Successive substitutions in a minibinder strand and helix facing CsgC

The target is CsgC, a curli assembly protein from Alcaligenaceae; in well-studied bacteria, CsgC keeps curli subunits from forming amyloid too early. The sequence modelled here may be one domain of it.

Target sequence: MEAAGINGRNMMNADSDIQVWLERLGQAQPAVIVPYVRSASAHQLRYKLKATKAGPNGRSVIGQGGNLQVVAGQSAPLGKMTITYGPEDDCQVDVILYETGQEYARFEFECPPNGS

The binder is a minibinder of 93 residues.

Starting design: ERELSEEEILAALEAEIAEIEQDFRDDGFEVEELEMDIVPSEDGDALYAFILYRLYDPDEDEYYAAFVIIAVDKYGNVLFHYVLIIEEDLLNQ

Backbone model:
């Protein structure tokens, strides 16, 4: 299944039935980034989010996590990350999903471009 | 689903703390706990931990500060955790 970007988001599919994508809310800085998940099946998941920025002004990392019940066919947000980055920064968002204590899926994204 | 005793809830919180510390080590950091506060929520339905760590990256010879918040409910579920890691030099400005 091919991932496609819609309205400033990049959708990625794992080997599982789970789809994950990022949305950037608005165009302002600091960026507000929300990962979303959707599946055709219901799941009880644990998630970990990690946003890493590295560039001329140094390195920082934001991590978040929690539990999520995915309702079949409904998208759900995984959290909300606020981060400032520019075109010279390497900025990456990782999403890791666990089911029954085991890593179920892992997604790696570049942070959405500024002004998109 | 049953409500856990205070001791059981604290054990669940400590397990999550250990997992986060292991995640730091898996990322290559040496971990030193500097400060920890554990407080109940106002309604008593959750415990919060607020933890300050010093992390050392031996490959870069760099020190970082890590701020961690964890919440566990009365059933032992991790409601959320939050981690912020910043270079220690930025804290001295």
């Amino acid at each position: 299944m091919e991932a496609a970007g819609i309205n400033g988001r990049n959708m990625m599919n794992a080997d599982s039935d789970i789809q994950v994508w990022l949305e950037r809310l608005g165009q302002a800085q600091p960026a507000v980034i929300v990962p979303y998940v959707r599946s055709a099946s219901a799941h009880q998941l644990r998630y970990k989010l990690k946003a890493t920025k590295a560039g001329p002004n140094g390195r920082s990392v934001i991590g978040q996590g929690g539990n999520l019940q995915v309702v079949a066919g409904q998208s759900a947000p995984l959290g909300k990350m606020t981060i400032t980055y520019g075109p010279e920064d390497d900025c990456q968002v990782d999403v890791i999903l666990y089911e029954t204590g085991q890593e179920y899926a892992r997604f790696e994204f570049e942070c959405p471009p500024n002004g998109s | 689903e049953r409500e856990l005793s205070e001791e059981e809830i604290l054990a669940a919180l400590e397990a999550e703390i250990a997992e986060i510390e292991q995640d730091f080590r898996d990322d290559g950091f040496e971990v030193e706990e500097l400060e920890m506060d554990i407080v109940p929520s106002e309604d008593g339905d959750a415990l919060y931990a607020f933890i300050l760590y010093r992390l050392y990256d031996p490959d870069e010879d760099e020190y970082y500060a890590a701020f961690v918040i964890i919440a566990v409910d009365k059933y032992g579920n991790v409601l959320f955790h939050y981690v912020l890691i910043i270079e220690e030099d930025l804290l001295n400005q």

The site poses two chemical problems at once. One is a target strand, Arg59 to Asn67, whose backbone can pair with a strand of the binder but whose side chains offer uneven purchase: Val61 and Ile62 are greasy, Gln64 is polar, and Gly63, Gly65 and Gly66 have no side chain at all. The other is a cluster of positive charge, from Arg46, Lys48, Lys50 and Arg59. The starting design answers the first with its strand 4, where His81, Val83 and Ile85 pair through their backbones with target Gly65, Gly63 and Val61. It answers the second with helix 1, where Glu16, Glu19, Asp23 and Asp27 form salt bridges with the target's Arg46, Lys48 and Lys50.

Structures and outcomes alike are computed: each verdict on binding is a prediction that rests on a modelled interface, not a measurement. Each candidate below is compared with the baseline, the best design so far, which at first is the starting design.

1. The first candidate carries glutamic acid 16 to glutamine, in helix 1, and leucine 84 to tyrosine, in strand 4. The modelled interaction gets weaker, and the baseline stays. Glu16 holds a salt bridge with target Arg46, whereas Gln16 only grazes it. Tyr84 gains a firmer contact with Ile62 than Leu84 had. The likely cost is the lost charge pairing, since glutamine is neutral, but the two substitutions are not separated.

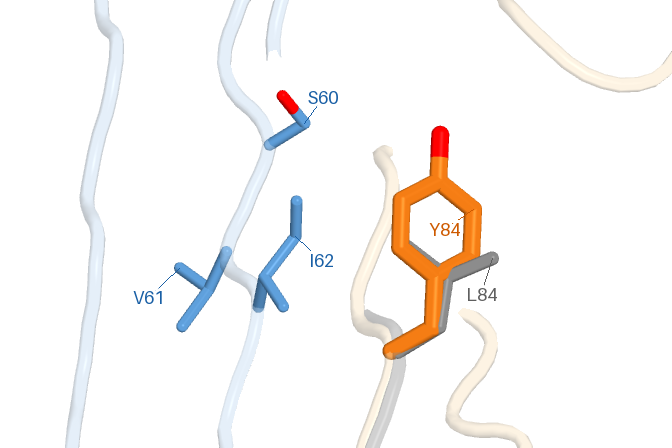
Leucine 84 to tyrosine beside target Ser60, Val61 and Ile62, with the old side chain in gray, the new one in orange and the target's residues in blue. Here and below, any dashes link polar atoms that lie close in one sampled model; a bond that most other predictions lack is treated as absent in the text.

2. Three substitutions come together here: glutamic acid 16 to aspartic acid in helix 1, tyrosine 64 to lysine in strand 3, and isoleucine 85 to valine in strand 4. The predicted outcome is a weaker interaction, so the baseline is kept. In the baseline, Glu16 pairs with Arg46, Tyr64 lightly touches Arg59, and Ile85 lies against Val61 while bonding to its backbone. The model places none of the three new residues reliably, so their contacts cannot explain the result.

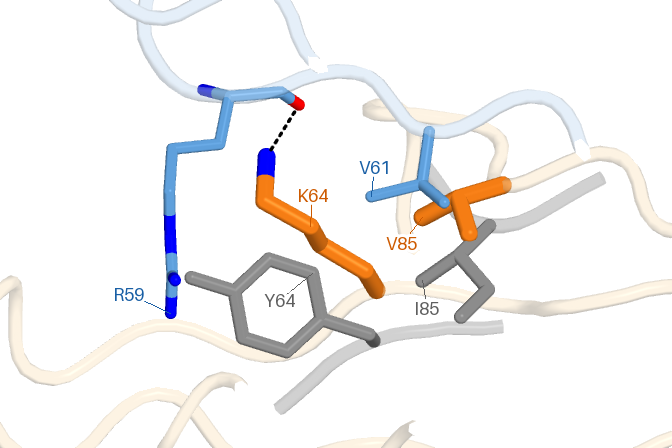
Isoleucine 85 to valine and tyrosine 64 to lysine, with target Arg59 and Val61.

3. The next candidate has glutamic acid 16 to tryptophan in helix 1 and aspartic acid 57 to asparagine in strand 2. Again the modelled interaction gets weaker and the baseline does not change. Both substitutions remove a negative charge, one from a salt bridge with Arg46 and the other from light contact with Arg59. That loss may matter beside so basic a surface, though the new placements are too uncertain to show it.

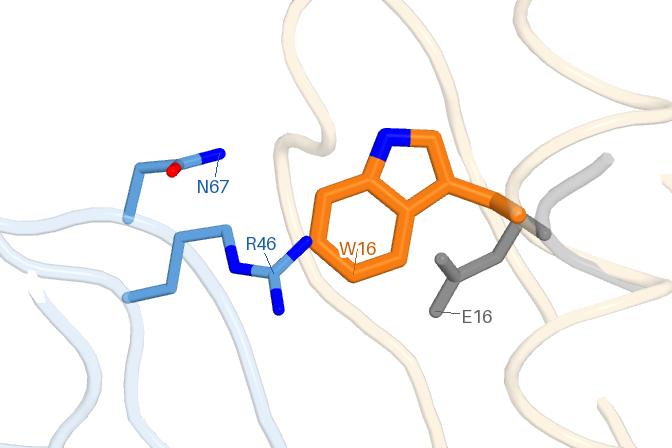
Glutamic acid 16 to tryptophan, with target Arg46 and Asn67.

4. Alanine 71 to isoleucine, in strand 3, is paired with histidine 81 to tyrosine, in strand 4. The modelled interaction gets stronger, and this candidate becomes the baseline. Residue 71 has no lasting contact with the target before or after. His81 rests on Gln64 and Gly65; Tyr81 keeps those contacts and the backbone pairing with Gly65, reaches Lys48, and adds a side-chain hydrogen bond to the backbone of Gln64. The larger aromatic ring plausibly accounts for the added contact, but a contribution from Ile71 cannot be excluded.

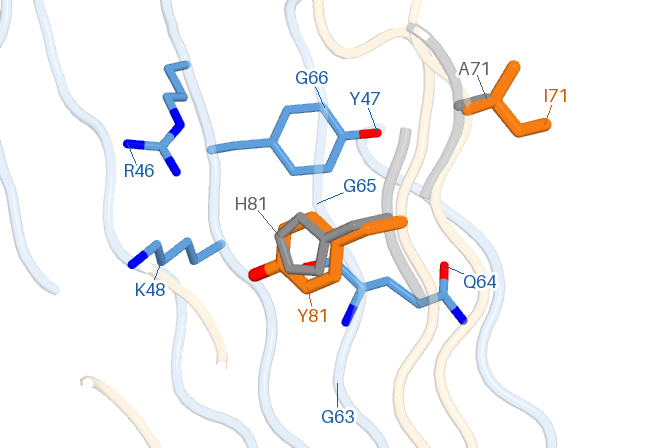
Histidine 81 to tyrosine and alanine 71 to isoleucine, with target Lys48, Gly63, Gln64 and Gly65 among the residues drawn.

5. A single substitution follows, valine 83 to tyrosine, in the middle of strand 4. The modelled interaction gets much stronger, and Tyr83 joins the baseline. Val83 pairs with the backbone of Gly63 and covers little beyond that glycine. Tyr83 keeps the pairing and extends over Ile62 as well. Because nothing else changes, the gain belongs to this residue, probably through the greater surface that an aromatic side chain can bury.

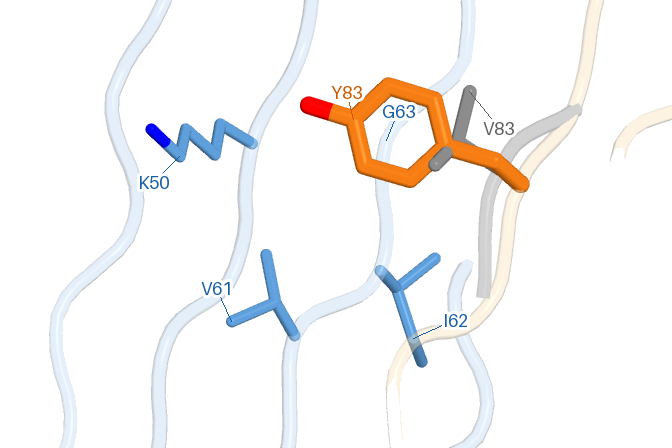
Valine 83 to tyrosine, with target Lys50, Val61, Ile62 and Gly63.

6. This candidate combines aspartic acid 37 to valine, in strand 1, with tyrosine 81 to histidine and tyrosine 82 to asparagine, both in strand 4. The modelled interaction gets weaker, leaving the baseline in place. Residue 37 has no steady contact with the target in either form. His81 gives up Lys48 and Gly63, and Asn82 exchanges its contact with Ile62 for a hydrogen bond to Gln64. Less aromatic surface on the strand is a reasonable explanation, although three changes share the result.

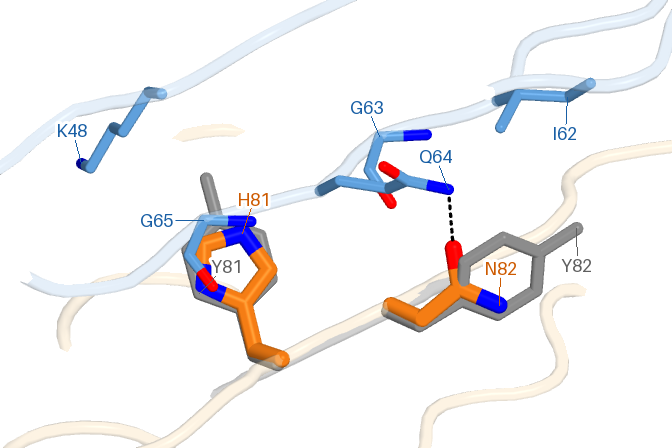
Tyrosine 81 to histidine and tyrosine 82 to asparagine, with target Lys48, Ile62, Gly63, Gln64 and Gly65.

7. Tyrosine 83 to glutamine is tested alone. The modelled interaction gets much weaker, and the baseline keeps its tyrosine. Gln83 still pairs with the backbone of Gly63 but no longer covers Ile62. Neighbouring contacts fade too: Tyr81 loses Lys48 and Tyr82 loses Ile62. A polar, non-aromatic side chain appears to be a poor substitute beside this greasy residue, even with the backbone bond intact.

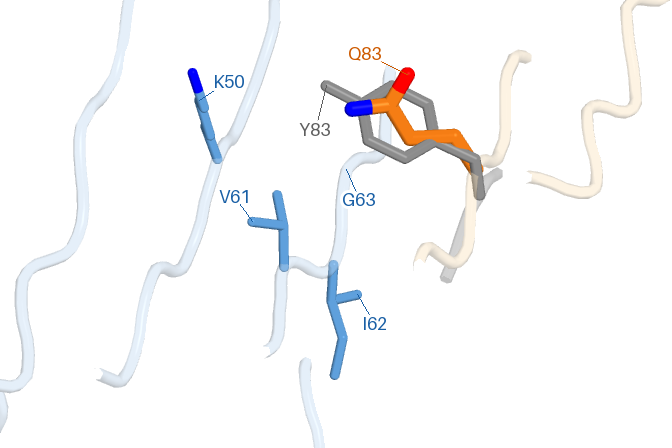
Tyrosine 83 to glutamine, with target Lys50, Val61, Ile62 and Gly63.

8. Attention moves to helix 1, where aspartic acid 27 to arginine is the only substitution. The modelled interaction gets much weaker, and the baseline stands. Asp27 forms a salt bridge with target Lys50; Arg27 sets a second positive charge against it. The salt bridge between Glu19 and Arg46 is lost as well. Repulsion between like charges is the simplest inference.

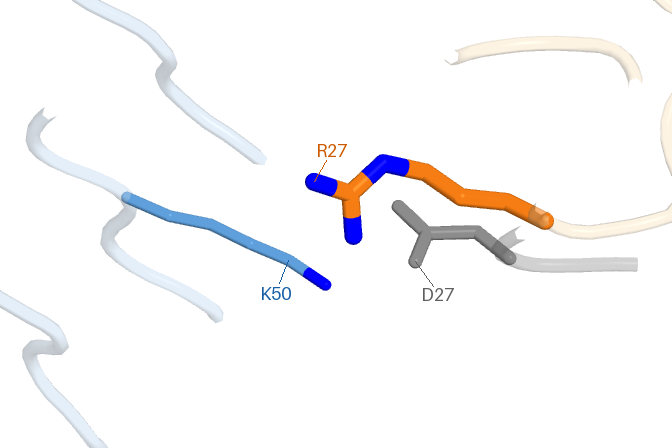
Aspartic acid 27 to arginine, with target Lys50.

9. In strand 4, tyrosine 82 to arginine is also made alone. The modelled interaction is essentially unchanged, and the baseline is retained. Tyr82 lies against Ile62 and Gln64, while Arg82 has only light contact with them and with Gly63. The interface seems to depend little on this side chain, in contrast to its neighbour at 83.

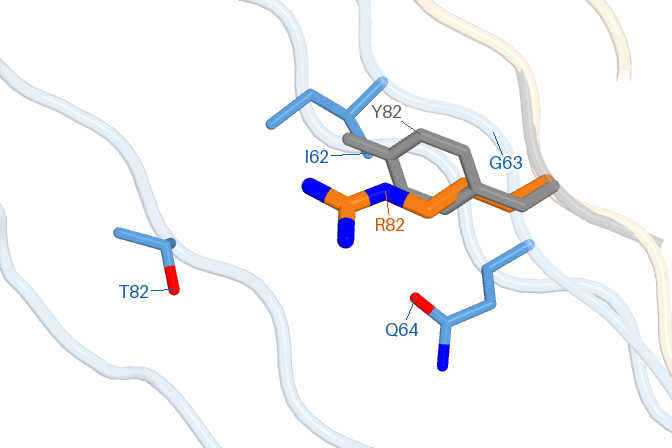
Tyrosine 82 to arginine, with target Ile62, Gly63, Gln64 and Thr82.

10. Aspartic acid 27 to glutamine, in helix 1, appears with isoleucine 85 to glutamic acid, in strand 4. The modelled interaction gets weaker, so neither is carried forward. Gln27 replaces the salt bridge to Lys50 with a hydrogen bond to Arg59. Glu85 keeps its contacts with Val61 and gains a salt bridge with Arg59, but Asp57 loses its own salt bridge with that arginine, and Tyr83 loses Ile62. The new charge pair may largely replace an old one; the pairing of substitutions leaves the share of each unknown.

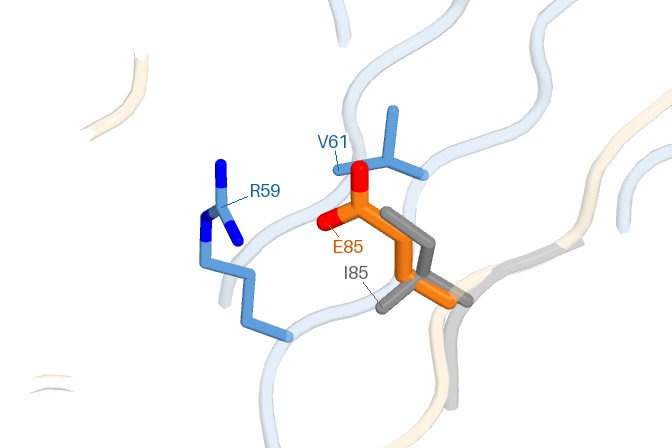
Isoleucine 85 to glutamic acid, with target Arg59 and Val61.

11. Three substitutions are made together: glutamic acid 19 to arginine in helix 1, glutamic acid 60 to methionine in a loop, and tyrosine 83 to alanine in strand 4. The modelled interaction gets much weaker, and the baseline remains. Glu19 bridges Arg46 and Lys48, but Arg19 brings like charge close to Arg46. Met60 lacks the salt bridge that Glu60 makes with Arg59. Ala83 keeps only the backbone bond to Gly63. Lost charge pairing and lost aromatic surface could both contribute, in unknown proportion.

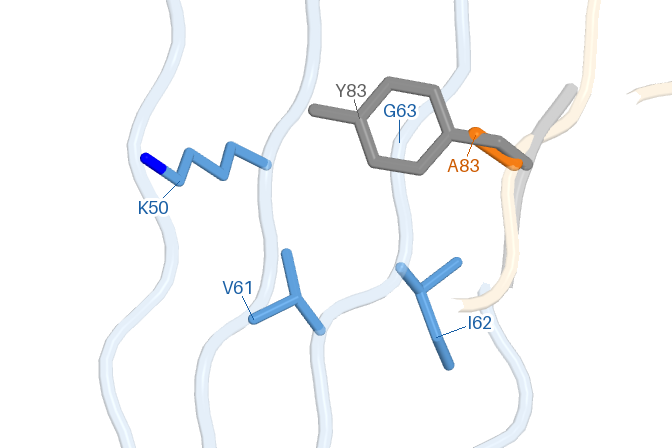
Tyrosine 83 to alanine, with target Lys50, Val61, Ile62 and Gly63.

12. Glutamic acid 19 to histidine, in helix 1, is examined alone. The modelled interaction stays about the same, and the baseline is not replaced. Glu19 loses its salt bridges with Arg46 and Lys48, His19 finds no steady partner, and Glu16 also lets go of Arg46. The contacts alone would suggest a cost, and they do not explain why none is predicted.

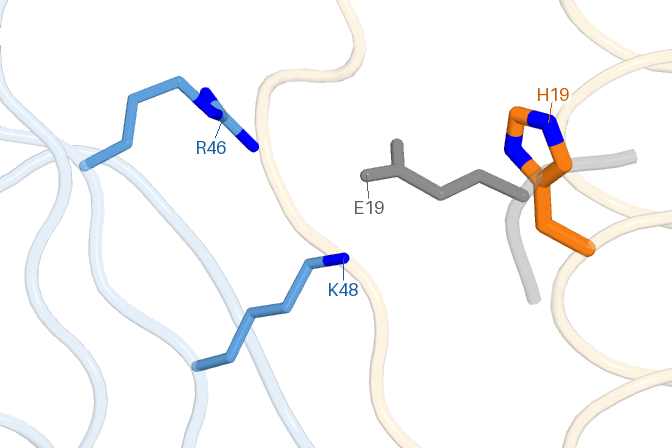
Glutamic acid 19 to histidine, with target Arg46 and Lys48.

13. The next set is methionine 36 to isoleucine in strand 1, glutamic acid 62 to arginine in strand 3, and glutamic acid 87 to proline in strand 4. The modelled interaction gets stronger, and all three enter the baseline. Residue 36 does not steadily touch the target in either form. Arg62 gains contact with Gly58, where Glu62 had none, and Pro87 lightly meets Asn57, Arg59 and Ser60. Elsewhere, Asp27 and Tyr64 gain hydrogen bonds to Arg59, while Glu16 and Glu19 lose Arg46. The longer arginine may help it reach the loop, but the gain cannot be assigned to any one substitution.

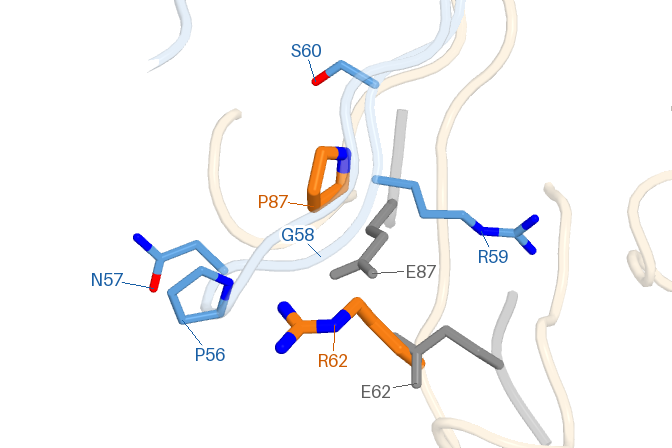
Glutamic acid 87 to proline and glutamic acid 62 to arginine, with target Pro56, Asn57, Gly58, Arg59 and Ser60.

14. Two positions in strand 4 change, leucine 79 to aspartic acid and tyrosine 81 to leucine. The modelled interaction gets weaker, and the baseline holds. Asp79 makes the same light contacts with Gly65, Gly66 and Asn67 as Leu79. Leu81 retains Gln64, Gly65 and the backbone pairing but loses Lys48 and Gly63, perhaps because it is smaller than tyrosine. Arg62 also leaves Gly58, so the cause stays shared.

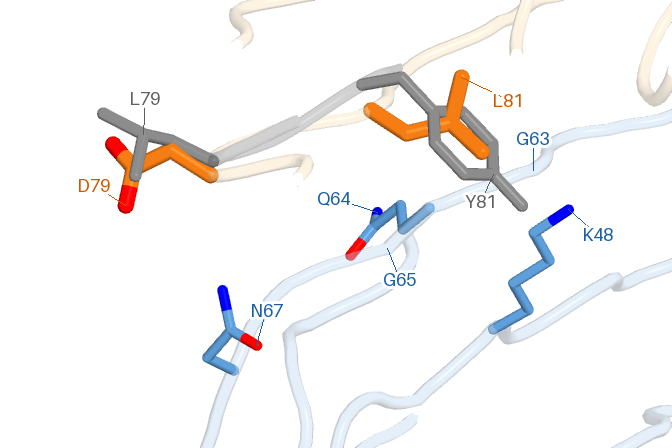
Tyrosine 81 to leucine and leucine 79 to aspartic acid, with target Lys48, Gly63, Gln64, Gly65 and Asn67.

15. Arginine 62 to tryptophan, in strand 3, is combined with phenylalanine 80 to tyrosine, in strand 4. There is no clear change in the modelled interaction, and the baseline is kept. Trp62 loses the contact with Gly58, while Tyr80 adds a hydrogen bond to Gln64 where Phe80 had only light contact. These effects may offset each other, or neither may matter much.

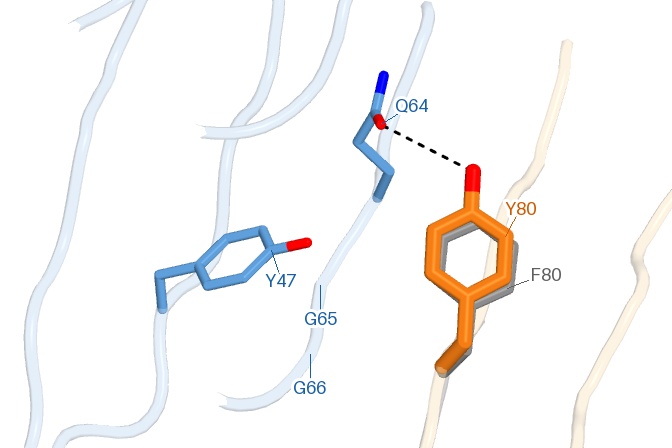
Phenylalanine 80 to tyrosine, with target Tyr47, Gln64, Gly65 and Gly66.

16. Tyrosine 64 to glutamic acid, in strand 3, accompanies isoleucine 85 to leucine, in strand 4. The modelled interaction gets weaker, and the baseline is unchanged. Glu64 forms a salt bridge with Arg59 in place of the tyrosine's packing and hydrogen bond, and Leu85 keeps every contact of Ile85. Glu16, Glu19 and Asp23 gain salt bridges, yet Phe29, Asp27 and Asp57 all lose contacts with Arg59. The tally of contacts does not settle why the balance is unfavourable.

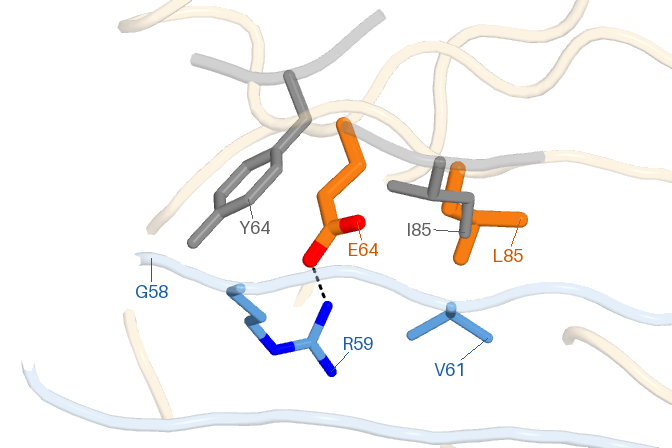
Isoleucine 85 to leucine and tyrosine 64 to glutamic acid, with target Gly58, Arg59 and Val61.

17. Phenylalanine 29 to leucine, in a loop, is joined by tyrosine 81 to arginine, in strand 4. The modelled interaction gets weaker, and the baseline stays as it is. Leu29 still rests on Arg59. Arg81 keeps its backbone pairing with Gly65 but loses Gly63 and Gln64 and brings like charge near Lys48; Tyr83 also loses Ile62. Charge repulsion at 81 is a plausible contributor, not an isolated one.

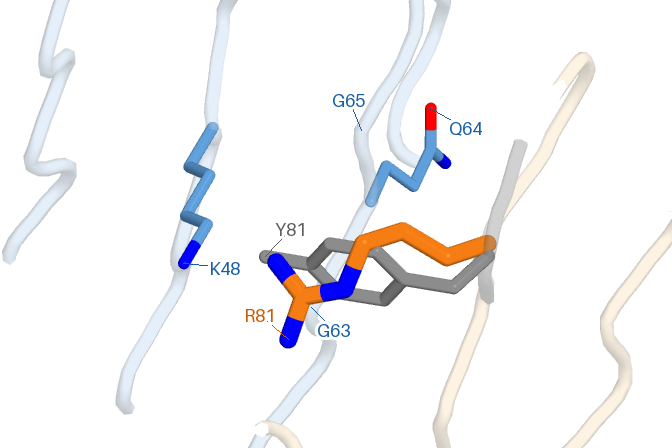
Tyrosine 81 to arginine, with target Lys48, Gly63, Gln64 and Gly65.

The best design overall is therefore the baseline set by candidate 13. It differs from the start by Ile36, Arg62, Ile71, Tyr81, Tyr83 and Pro87, and its modelled interaction is much stronger than that of the starting design.

Final design: ERELSEEEILAALEAEIAEIEQDFRDDGFEVEELEIDIVPSEDGDALYAFILYRLYDPDEDRYYAAFVIIIVDKYGNVLFYYYLIIPEDLLNQ

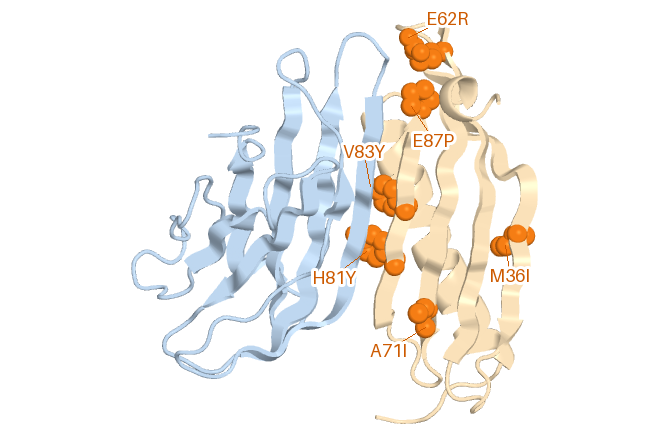
The whole final complex, with the target in pale blue, the binder in pale orange and the side chains that differ from the start as orange spheres.

What this target wants from a binder, as far as the predictions show, is first a strand that pairs with Val61, Gly63 and Gly65 and carries aromatic side chains in the right places. Position 83 is the clearest case: tyrosine over Ile62 and Gly63 is strongly favored over valine and glutamine, each compared singly, and alanine fares badly in a combination. Backbone pairing alone is not enough there. Tyrosine is also favored at 81, where histidine, leucine and arginine all appear in weaker candidates, though always with other substitutions. Position 82 is more forgiving, since arginine does about as well as tyrosine. At 85, isoleucine against Val61 remains the safe choice; valine, glutamic acid and leucine all occur in weaker candidates, but none is tested alone.

The second need is negative charge facing the basic cluster, above all Asp27 opposite Lys50, where arginine is strongly disfavored. Not every acidic residue counts equally: Glu19 can become histidine at no predicted cost, and the final design does without the salt bridge from Glu16 to Arg46. Around Arg59, the predictions favor keeping Tyr64 and Asp57, with the reservation that their replacements are tested only in company. Arg62 and Pro87 arrive in a favorable set, but their separate value is unproven. The main things to avoid are positive charge beside Lys50 and the loss of the aromatic ring at position 83.